Interviewer: How does an antibody grip a helical surface where lysines and arginines mix with acidic side chains and exposed leucines? That is the problem posed by this CopG family ribbon-helix-helix protein from Acaryochloris.

The target sequence is: MPEKGRKKVRGQPELYDEVKGQVNLSLTETGVQGLDSLAKKMGLSRSEFIEQIGRGMLPVLSLQEKNTLRKLLEQLEGEPLNDELGASVKAIRHLLD

The starting antibody Fv is: VH: QVQLVQSGGGVVQPGRSLKLSCLASGYSISFFDHNWVKQRPGRGLEWIGRIDPDDDKTHYNQDFKDRFTISRDKSKNTLYLQMNSLRPEDTAVYYCARYRESIGLDWGQGTLVTVSS VL: DIQMTQSPSTLSASVGDRVTITCKASENINDKLSWYQQKPGKAPKLLIYGIEVLKTGVPSRFSGSGSGTDFTLTISSLQPDDFATYYCGQSYSIPLTFGQGTKVEVK

Backbone model:
């Protein structure tokens, strides 16, 4: 049985209390490239990116959910934006990254 | 009511400079990326560069970075494209465009620049 | 840089035809794919974003599909207003890049 380890990150939730193991995945080159690009944007390795998704630490939106938000943004941005609404639009756009 | 109105084009001689303007109305340029795109007659669309909303950081297509500079004036809600050392191949329509992240580009009407002797 | 390749470059069609235009990215662009329509003397106009979402005001005869690197614009029944040049564009990474365009013209 793997031994439990604990490390603290300053100002962050506690690190994992279990050891990572290898998992075999069969992915297309397009899929792997996509994962690596997303992980790089987050400053994460491929493995840590997948780990954080599985733990619910990174949100995963379906295409339909992202497009619902995009449609909402289209409608909001069709009106004059003040500083307050503009800031809200910017925050919502980060969810779509 | 949201629109981009462009000006500053015209006919210039090779080696000269020209500054294009792009006036935004109906929204604040402070909240969006803005881009410039070149379209030569009968040719496709070529991205020139972008200015970011928060810090005025600019990003350029390598083909343009030595001669073209993007800037803005928030108090006038206006974007600019400074074009230096103009060549005949710079003859094109130049578009400014608001980029709505994850959606796409909203285009101004375009400004024709003609570089000839 | 991500190259966007459209097919075909020119397409002759009649009113009422089903028109299909394809766009291939040289690497994965996730869902950051948009389609633009351009008529002579006019700026490009956004039609579709997020692969498949019609911009408000765009007729329902337009549709988009695809994923990853392969994308399709379809006009289910071509109308006179649809003769134009169409571009795909990716906004996944800079430089922003566009397909070379597909001119849809009267047969």
């Amino acid at each position: 049985m793997p031994e439990k380890g604990r490390k603290k990150v300053r100002g962050q939730p506690e690190l994992y209390d279990e050891v990572k193991g290898q998992v075999n995945l069969s992915l297309t080159e397009t899929g792997v490239q996509g994962l690596d690009s997303l992980a790089k944007k987050m400053g994460l390795s491929r493995s840590e990116f997948i780990e954080q998704i599985g733990r619910g630490m990174l949100p995963v939106l379906s295409l339909q959910e992202k497009n619902t938000l995009r449609k909402l943004l289209e409608q909001l941005e069709g009106e004059p934006l003040n500083d307050e609404l503009g800031a809200s639009v910017k925050a919502i756009r980060h969810l779509l990254d | 009511q949201v629109q981009l109105v462009q000006s500053g084009g015209g006919v210039v001689q090779p080696g000269r400079s020209l500054k294009l303007s792009c006036l935004a109305s109906g929204y604040s340029i402070s909240f969006f990326d803005h881009n410039w795109v070149k379209q030569r007659p009968g040719r496709g669309l070529e991205w020139i560069g972008r200015i970011d909303p928060d810090d005025d950081k600019t990003h350029y297509n390598q083909d343009f970075k030595d001669r073209f500079t993007i800037s803005r004036d928030k108090s006038k809600n206006t974007l600019y494209l400074q074009m230096n050392s103009l060549r005949p191949e710079d003859t094109a329509v130049y578009y400014c465009a608001r980029y709505r992240e994850s959606i796409g580009l909203d285009w101004g009407q375009g400004t024709l620049v003609t570089v000839s002797s | 840089d991500i190259q966007m390749t459209q097919s075909p470059s020119t397409l002759s069609a009649s009113v009422g035809d089903r028109v299909t235009i394809t766009c291939k990215a040289s690497e994965n662009i996730n869902d950051k794919l948009s389609w633009y329509q351009q008529k002579p003397g006019k700026a490009p106009k956004l039609l579709i974003y997020g692969i498949e979402v019609l911009k408000t005001g765009v007729p329902s005869r337009f549709s988009g599909s695809g994923s990853g690197t392969d994308f399709t614009l379809t006009i289910s029944s071509l109308q006179p207003d649809d003769f134009a040049t169409y571009y795909c564009g990716q906004s996944y990474s800079i430089p922003l890049t566009f397909g070379q365009g597909t001119k849809v013209e009267v047969k």

Designer: It has to accommodate both charges while covering the nonpolar patches. All structures and binding changes here are computed, and none is measured. Numbering runs sequentially along each chain. Each mutant is compared with the template, the best design so far, which only an improvement replaces.

Interviewer: What does light-chain K32N do?

Designer: Predicted binding is unchanged, so the template stays. The lysine sits near the like charge of target R70, which asparagine only grazes. Removing that apparent repulsion brings no net benefit.

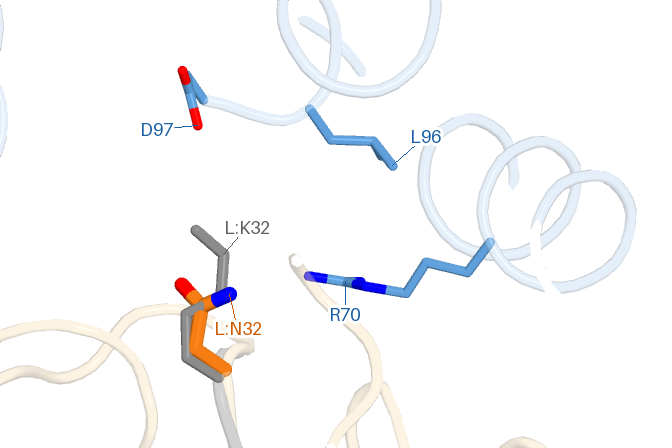
Light-chain K32N near target R70, L96 and D97, with the old side chain gray, the new one orange and target residues blue. The close-ups each come from a single predicted structure, whose polar contacts are dashed; some don't hold up in repeat predictions, and the text doesn't count them.

Interviewer: And heavy-chain R98H, in CDR-H3?

Designer: Predicted binding is improved, and this becomes the template. Arginine hardly reaches target E77, whereas histidine packs against it and forms a hydrogen bond. A well-placed compact ring seems more useful here than a long, positively charged side chain.

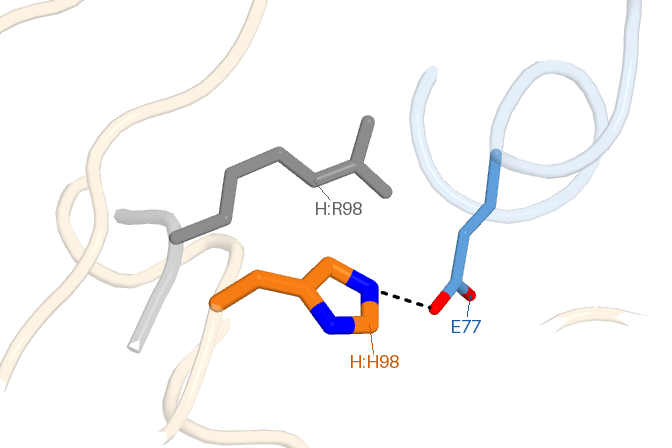
Heavy-chain R98H beside target E77.

Interviewer: What about heavy-chain Y99F with light-chain Y92G?

Designer: The pair reduces predicted binding. Heavy-chain 99 loses its packing on target R93. In CDR-L3, glycine gives up the tyrosine's hydrogen bonds and packing with target S37 and K41. Either loss could be responsible.

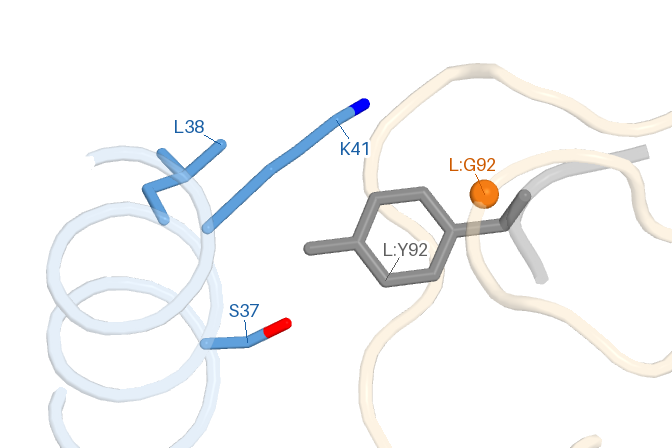
Light-chain Y92G with target S37, L38 and K41.

Interviewer: And light-chain Y92Q alone?

Designer: Predicted binding is reduced. Glutamine still hydrogen-bonds to target S37, but the packing and the backbone hydrogen bond with target K41 disappear. That suggests the ring contributes something a polar group alone cannot.

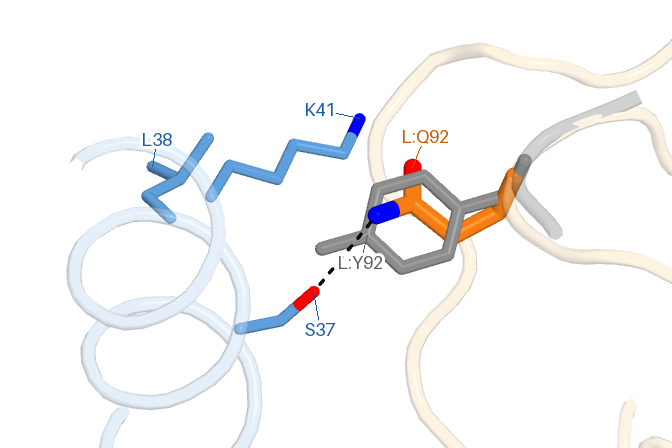
Light-chain Y92Q with target S37, L38 and K41.

Interviewer: How does light-chain K32V fare?

Designer: It has reduced predicted binding. In this template the lysine hydrogen-bonds to the backbone of target L96, which valine's side chain cannot do. That bond may offset the repulsion from target R70, though asparagine was tolerated in the earlier template.

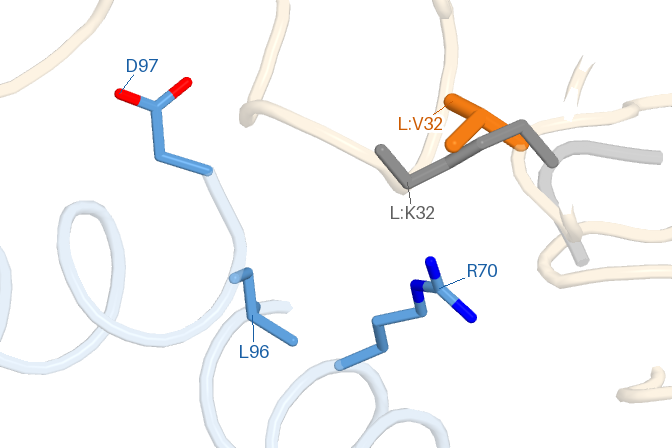
Light-chain K32V near target R70, L96 and D97.

Interviewer: What happens with light-chain N30F/L96Y?

Designer: Predicted binding is improved, and both changes enter the template. In CDR-L1, position 30 trades a hydrogen bond to target K66 for packing on target G34 and L38. A glycine leaves a helix surface open, plausibly suiting a flat ring. Light-chain 96 has no steady target contact before or after, but the two changes' shares cannot be separated.

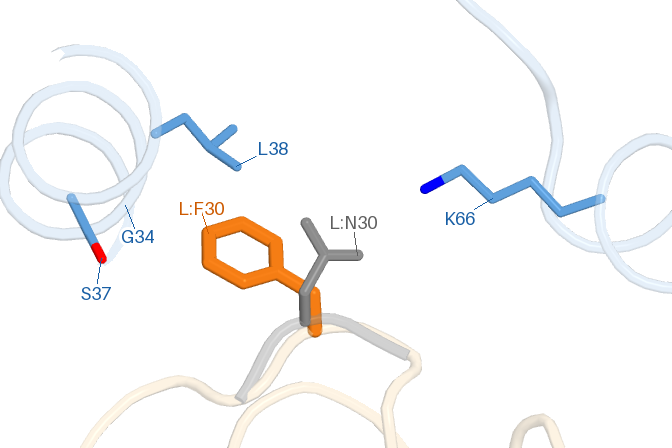
Light-chain N30F with target G34, S37, L38 and K66.

Interviewer: And light-chain F30L/E52Y?

Designer: Here predicted binding is greatly reduced. Leucine keeps target L38 but loses G34. The tyrosine packs on target L63 and N67, which glutamate only brushed, while light-chain I51 loses its contact with that leucine. Either change could be the costly one.

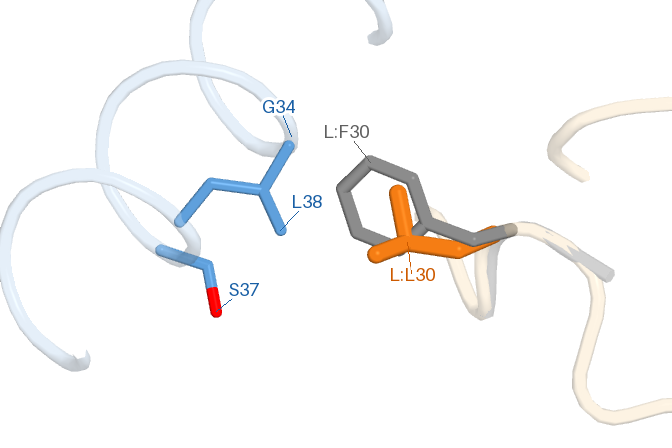
Light-chain F30L with target G34, S37 and L38.

Interviewer: What about heavy-chain D106K with light-chain D31Y?

Designer: Predicted binding is sharply reduced, and no reliable complex emerges. Heavy-chain D106 lies near target E77, so lysine looks reasonable on charge alone. But light-chain D31 forms salt bridges with target K66 and R70, which tyrosine cannot. Their loss is a likely cause, though it is not isolated.

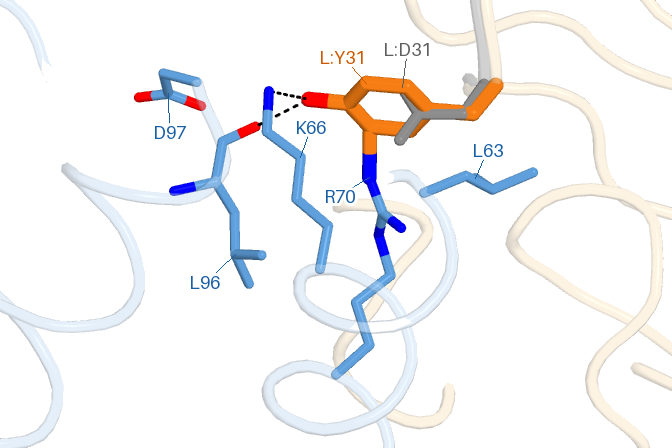
Light-chain D31Y with target L63, K66, R70, L96 and D97.

Interviewer: What does light-chain G50Q do in CDR-L2?

Designer: It greatly reduces predicted binding. The glycine's backbone hydrogen-bonds to target N67, while with glutamine the antibody has no dependable placement. Such a close backbone approach may leave little room for a side chain.

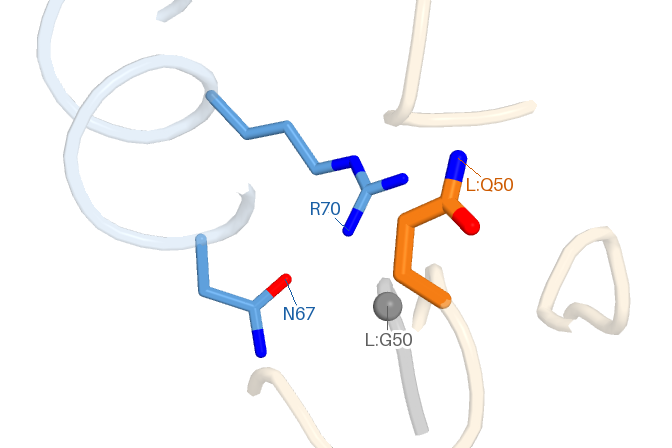
Light-chain G50Q beside target N67 and R70.

Interviewer: And heavy-chain D54K with light-chain G50I?

Designer: Predicted binding is much reduced, with no trustworthy binding arrangement. The heavy-chain change replaces a salt bridge to target K90 with a like charge, and isoleucine adds branched bulk near target N67. Both could contribute.

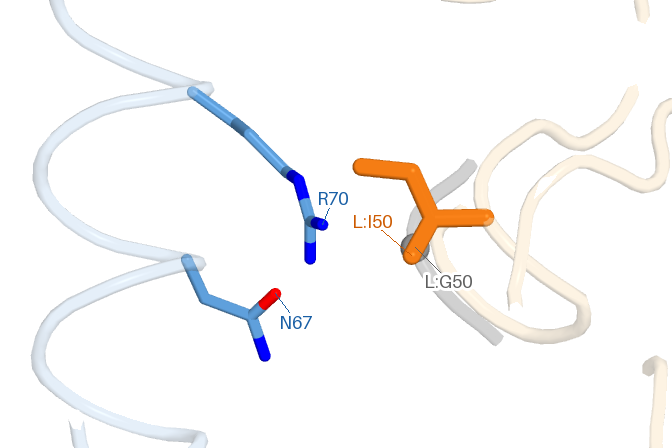
Light-chain G50I beside target N67 and R70.

Interviewer: How about light-chain G50Y?

Designer: Predicted binding is strongly reduced. Tyrosine keeps the backbone bond to target N67 and adds packing on R70, but heavy-chain I103 loses target L73 and E74. Accommodating the ring apparently disturbs the neighboring interface.

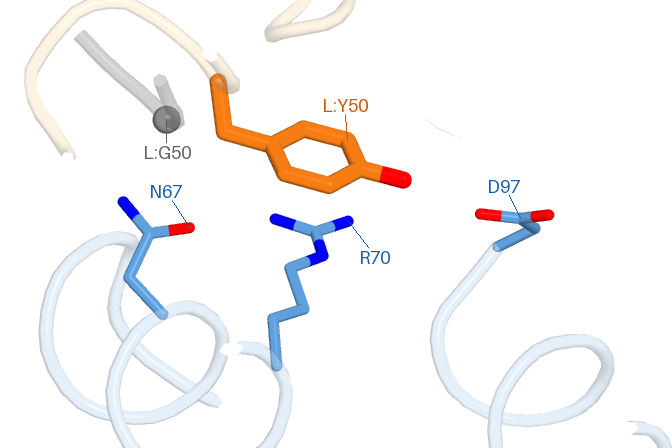
Light-chain G50Y with target N67, R70 and D97.

Interviewer: And light-chain G50N?

Designer: That also leaves predicted binding far reduced. Asparagine packs and hydrogen-bonds with target R70, but the backbone bond to target N67 goes, as does light-chain I51's packing on target L63. Even a modest side chain seems too much.

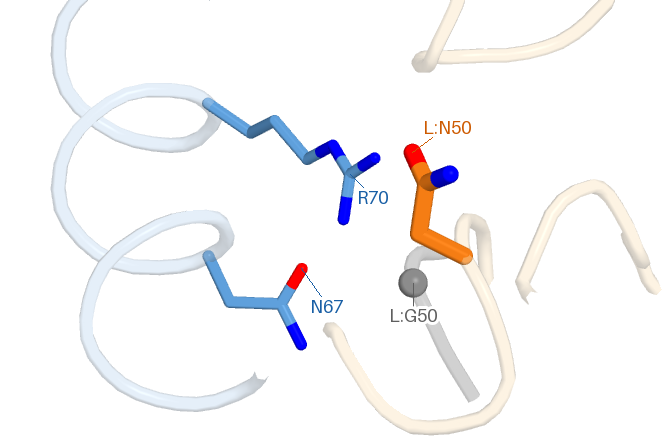
Light-chain G50N beside target N67 and R70.

Interviewer: What does heavy-chain R100G do?

Designer: Predicted binding is improved, giving a new template. Arginine packs on target E77, and glycine makes no steady target contact. However, heavy-chain Y27 and Y99 now pack on that glutamate, and Y99 hydrogen-bonds to it. Removing the arginine probably makes room for them.

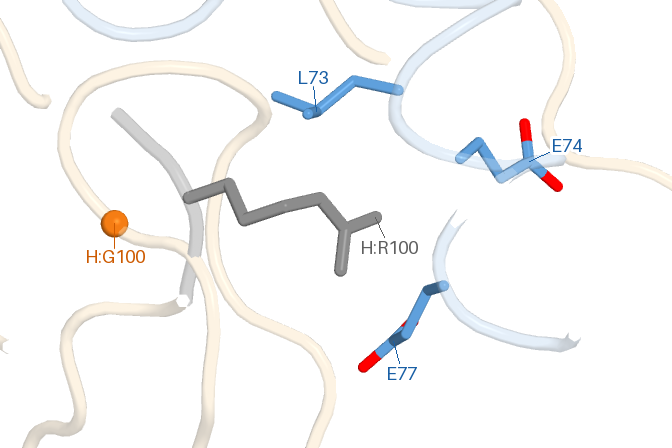
Heavy-chain R100G near target L73, E74 and E77.

Interviewer: And heavy-chain F31T with light-chain F30N?

Designer: Together they reduce predicted binding. In CDR-H1, threonine keeps target L81 and the backbone bond to target R93, but loses G86. The light-chain asparagine regains target K66 while surrendering G34, S37 and L38. Each change takes a ring off a helical glycine, so both may matter.

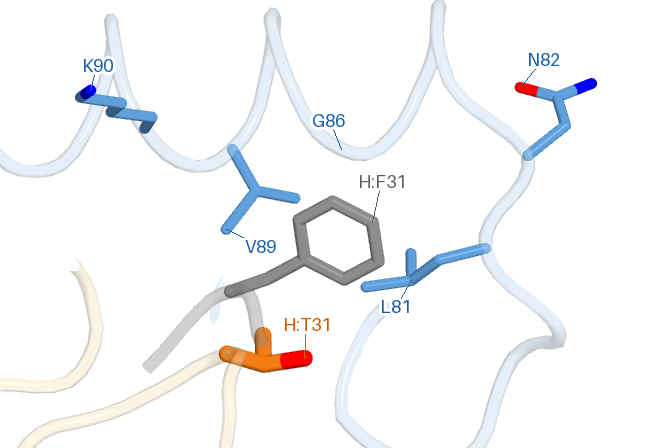
Heavy-chain F31T with target L81, N82, G86, V89 and K90.

Interviewer: What about light-chain N28T?

Designer: Predicted binding is essentially unchanged, and the template stays. Both residues only skim target G34, so this position appears peripheral in the current template.

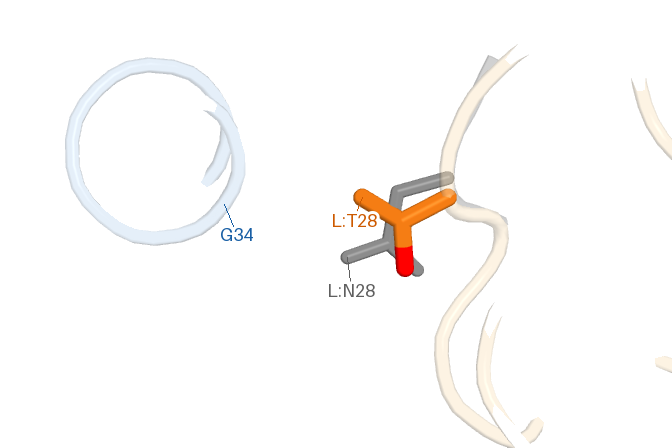
Light-chain N28T near target G34.

Interviewer: How does light-chain G50R fare?

Designer: Predicted binding is severely reduced, with no credible docked structure. Arginine would put bulk where glycine approaches target N67, and positive charge near target R70. Since neutral replacements fare badly too, crowding is the simpler explanation.

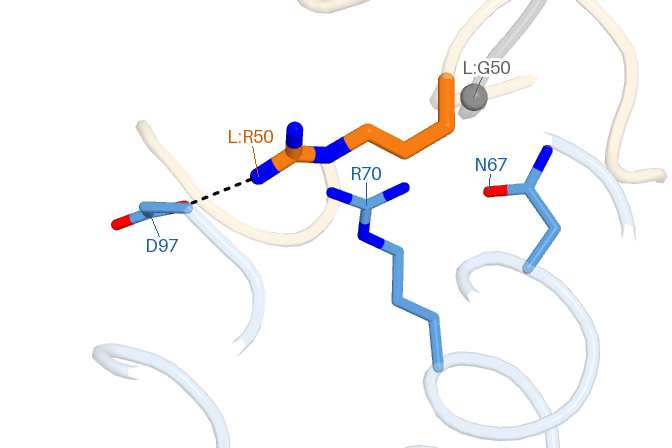
Light-chain G50R with target N67, R70 and D97.

Interviewer: And light-chain V53Y?

Designer: The change greatly reduces predicted binding. Tyrosine retains valine's packing on target N67 and adds K71. Elsewhere, heavy-chain E101 loses its salt bridge to target K41, and heavy-chain S102 loses target L96. The larger residue may shift the whole fit.

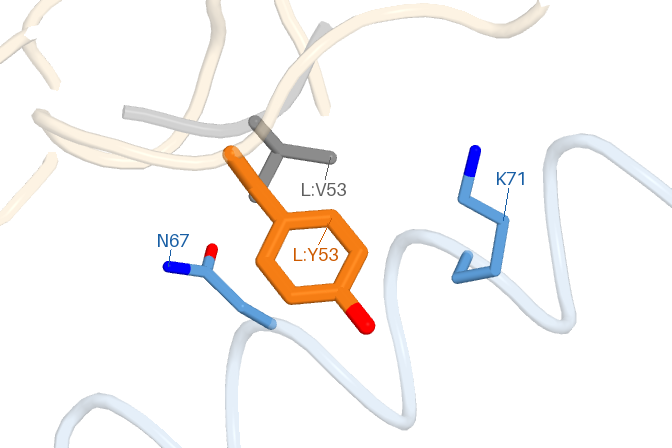
Light-chain V53Y beside target N67 and K71.

Interviewer: What happens with light-chain F30N/Y96L?

Designer: Restoring those starting residues reduces predicted binding. Asparagine only brushes target L38 and K66, where phenylalanine covered G34, S37 and L38. Light-chain 96 again has no steady contact. The lost ring at 30 is the visible explanation, though an indirect role for 96 remains possible.

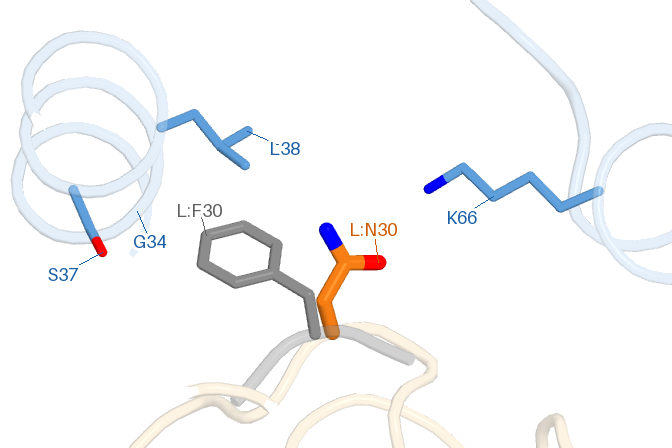
Light-chain F30N with target G34, S37, L38 and K66.

Interviewer: Which design comes out best overall?

Designer: The one carrying heavy-chain R98H/R100G and light-chain N30F/L96Y. Its predicted binding is greatly improved over the start, and its interface is modelled with confidence.

Its sequence is: VH: QVQLVQSGGGVVQPGRSLKLSCLASGYSISFFDHNWVKQRPGRGLEWIGRIDPDDDKTHYNQDFKDRFTISRDKSKNTLYLQMNSLRPEDTAVYYCAHYGESIGLDWGQGTLVTVSS VL: DIQMTQSPSTLSASVGDRVTITCKASENIFDKLSWYQQKPGKAPKLLIYGIEVLKTGVPSRFSGSGSGTDFTLTISSLQPDDFATYYCGQSYSIPYTFGQGTKVEVK

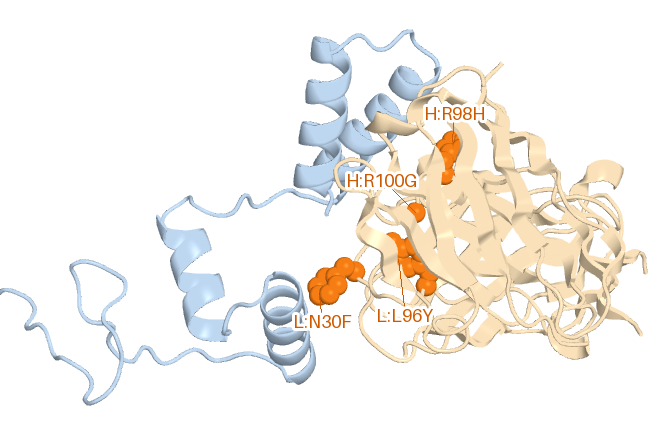
The whole final complex, with the target pale blue, the binder pale orange and side chains that differ from the start as orange spheres.

Interviewer: So what does this target want from a binder?

Designer: The predictions favor aromatic cover over the target's G34, S37, L38 and K41, supplied by light-chain F30 and Y92. Around target E77 they favor rings that can hydrogen-bond, heavy-chain H98 and Y99, with glycine at heavy-chain 100 apparently leaving them space.

The modelled interface also rests on light-chain D31 pairing with target K66 and R70, heavy-chain F31 covering target L81 and G86, and heavy-chain I103 packing on target R70, L73 and E74. None of these was changed alone, so their individual importance is less certain.

Above all, the predictions favor keeping CDR-L2 compact against target N67, with glycine at light-chain 50 and valine rather than tyrosine at 53. Avoid adding bulk there, stripping the interface's aromatic rings, or choosing a residue by charge alone. A new local contact can come at the cost of the surrounding fit.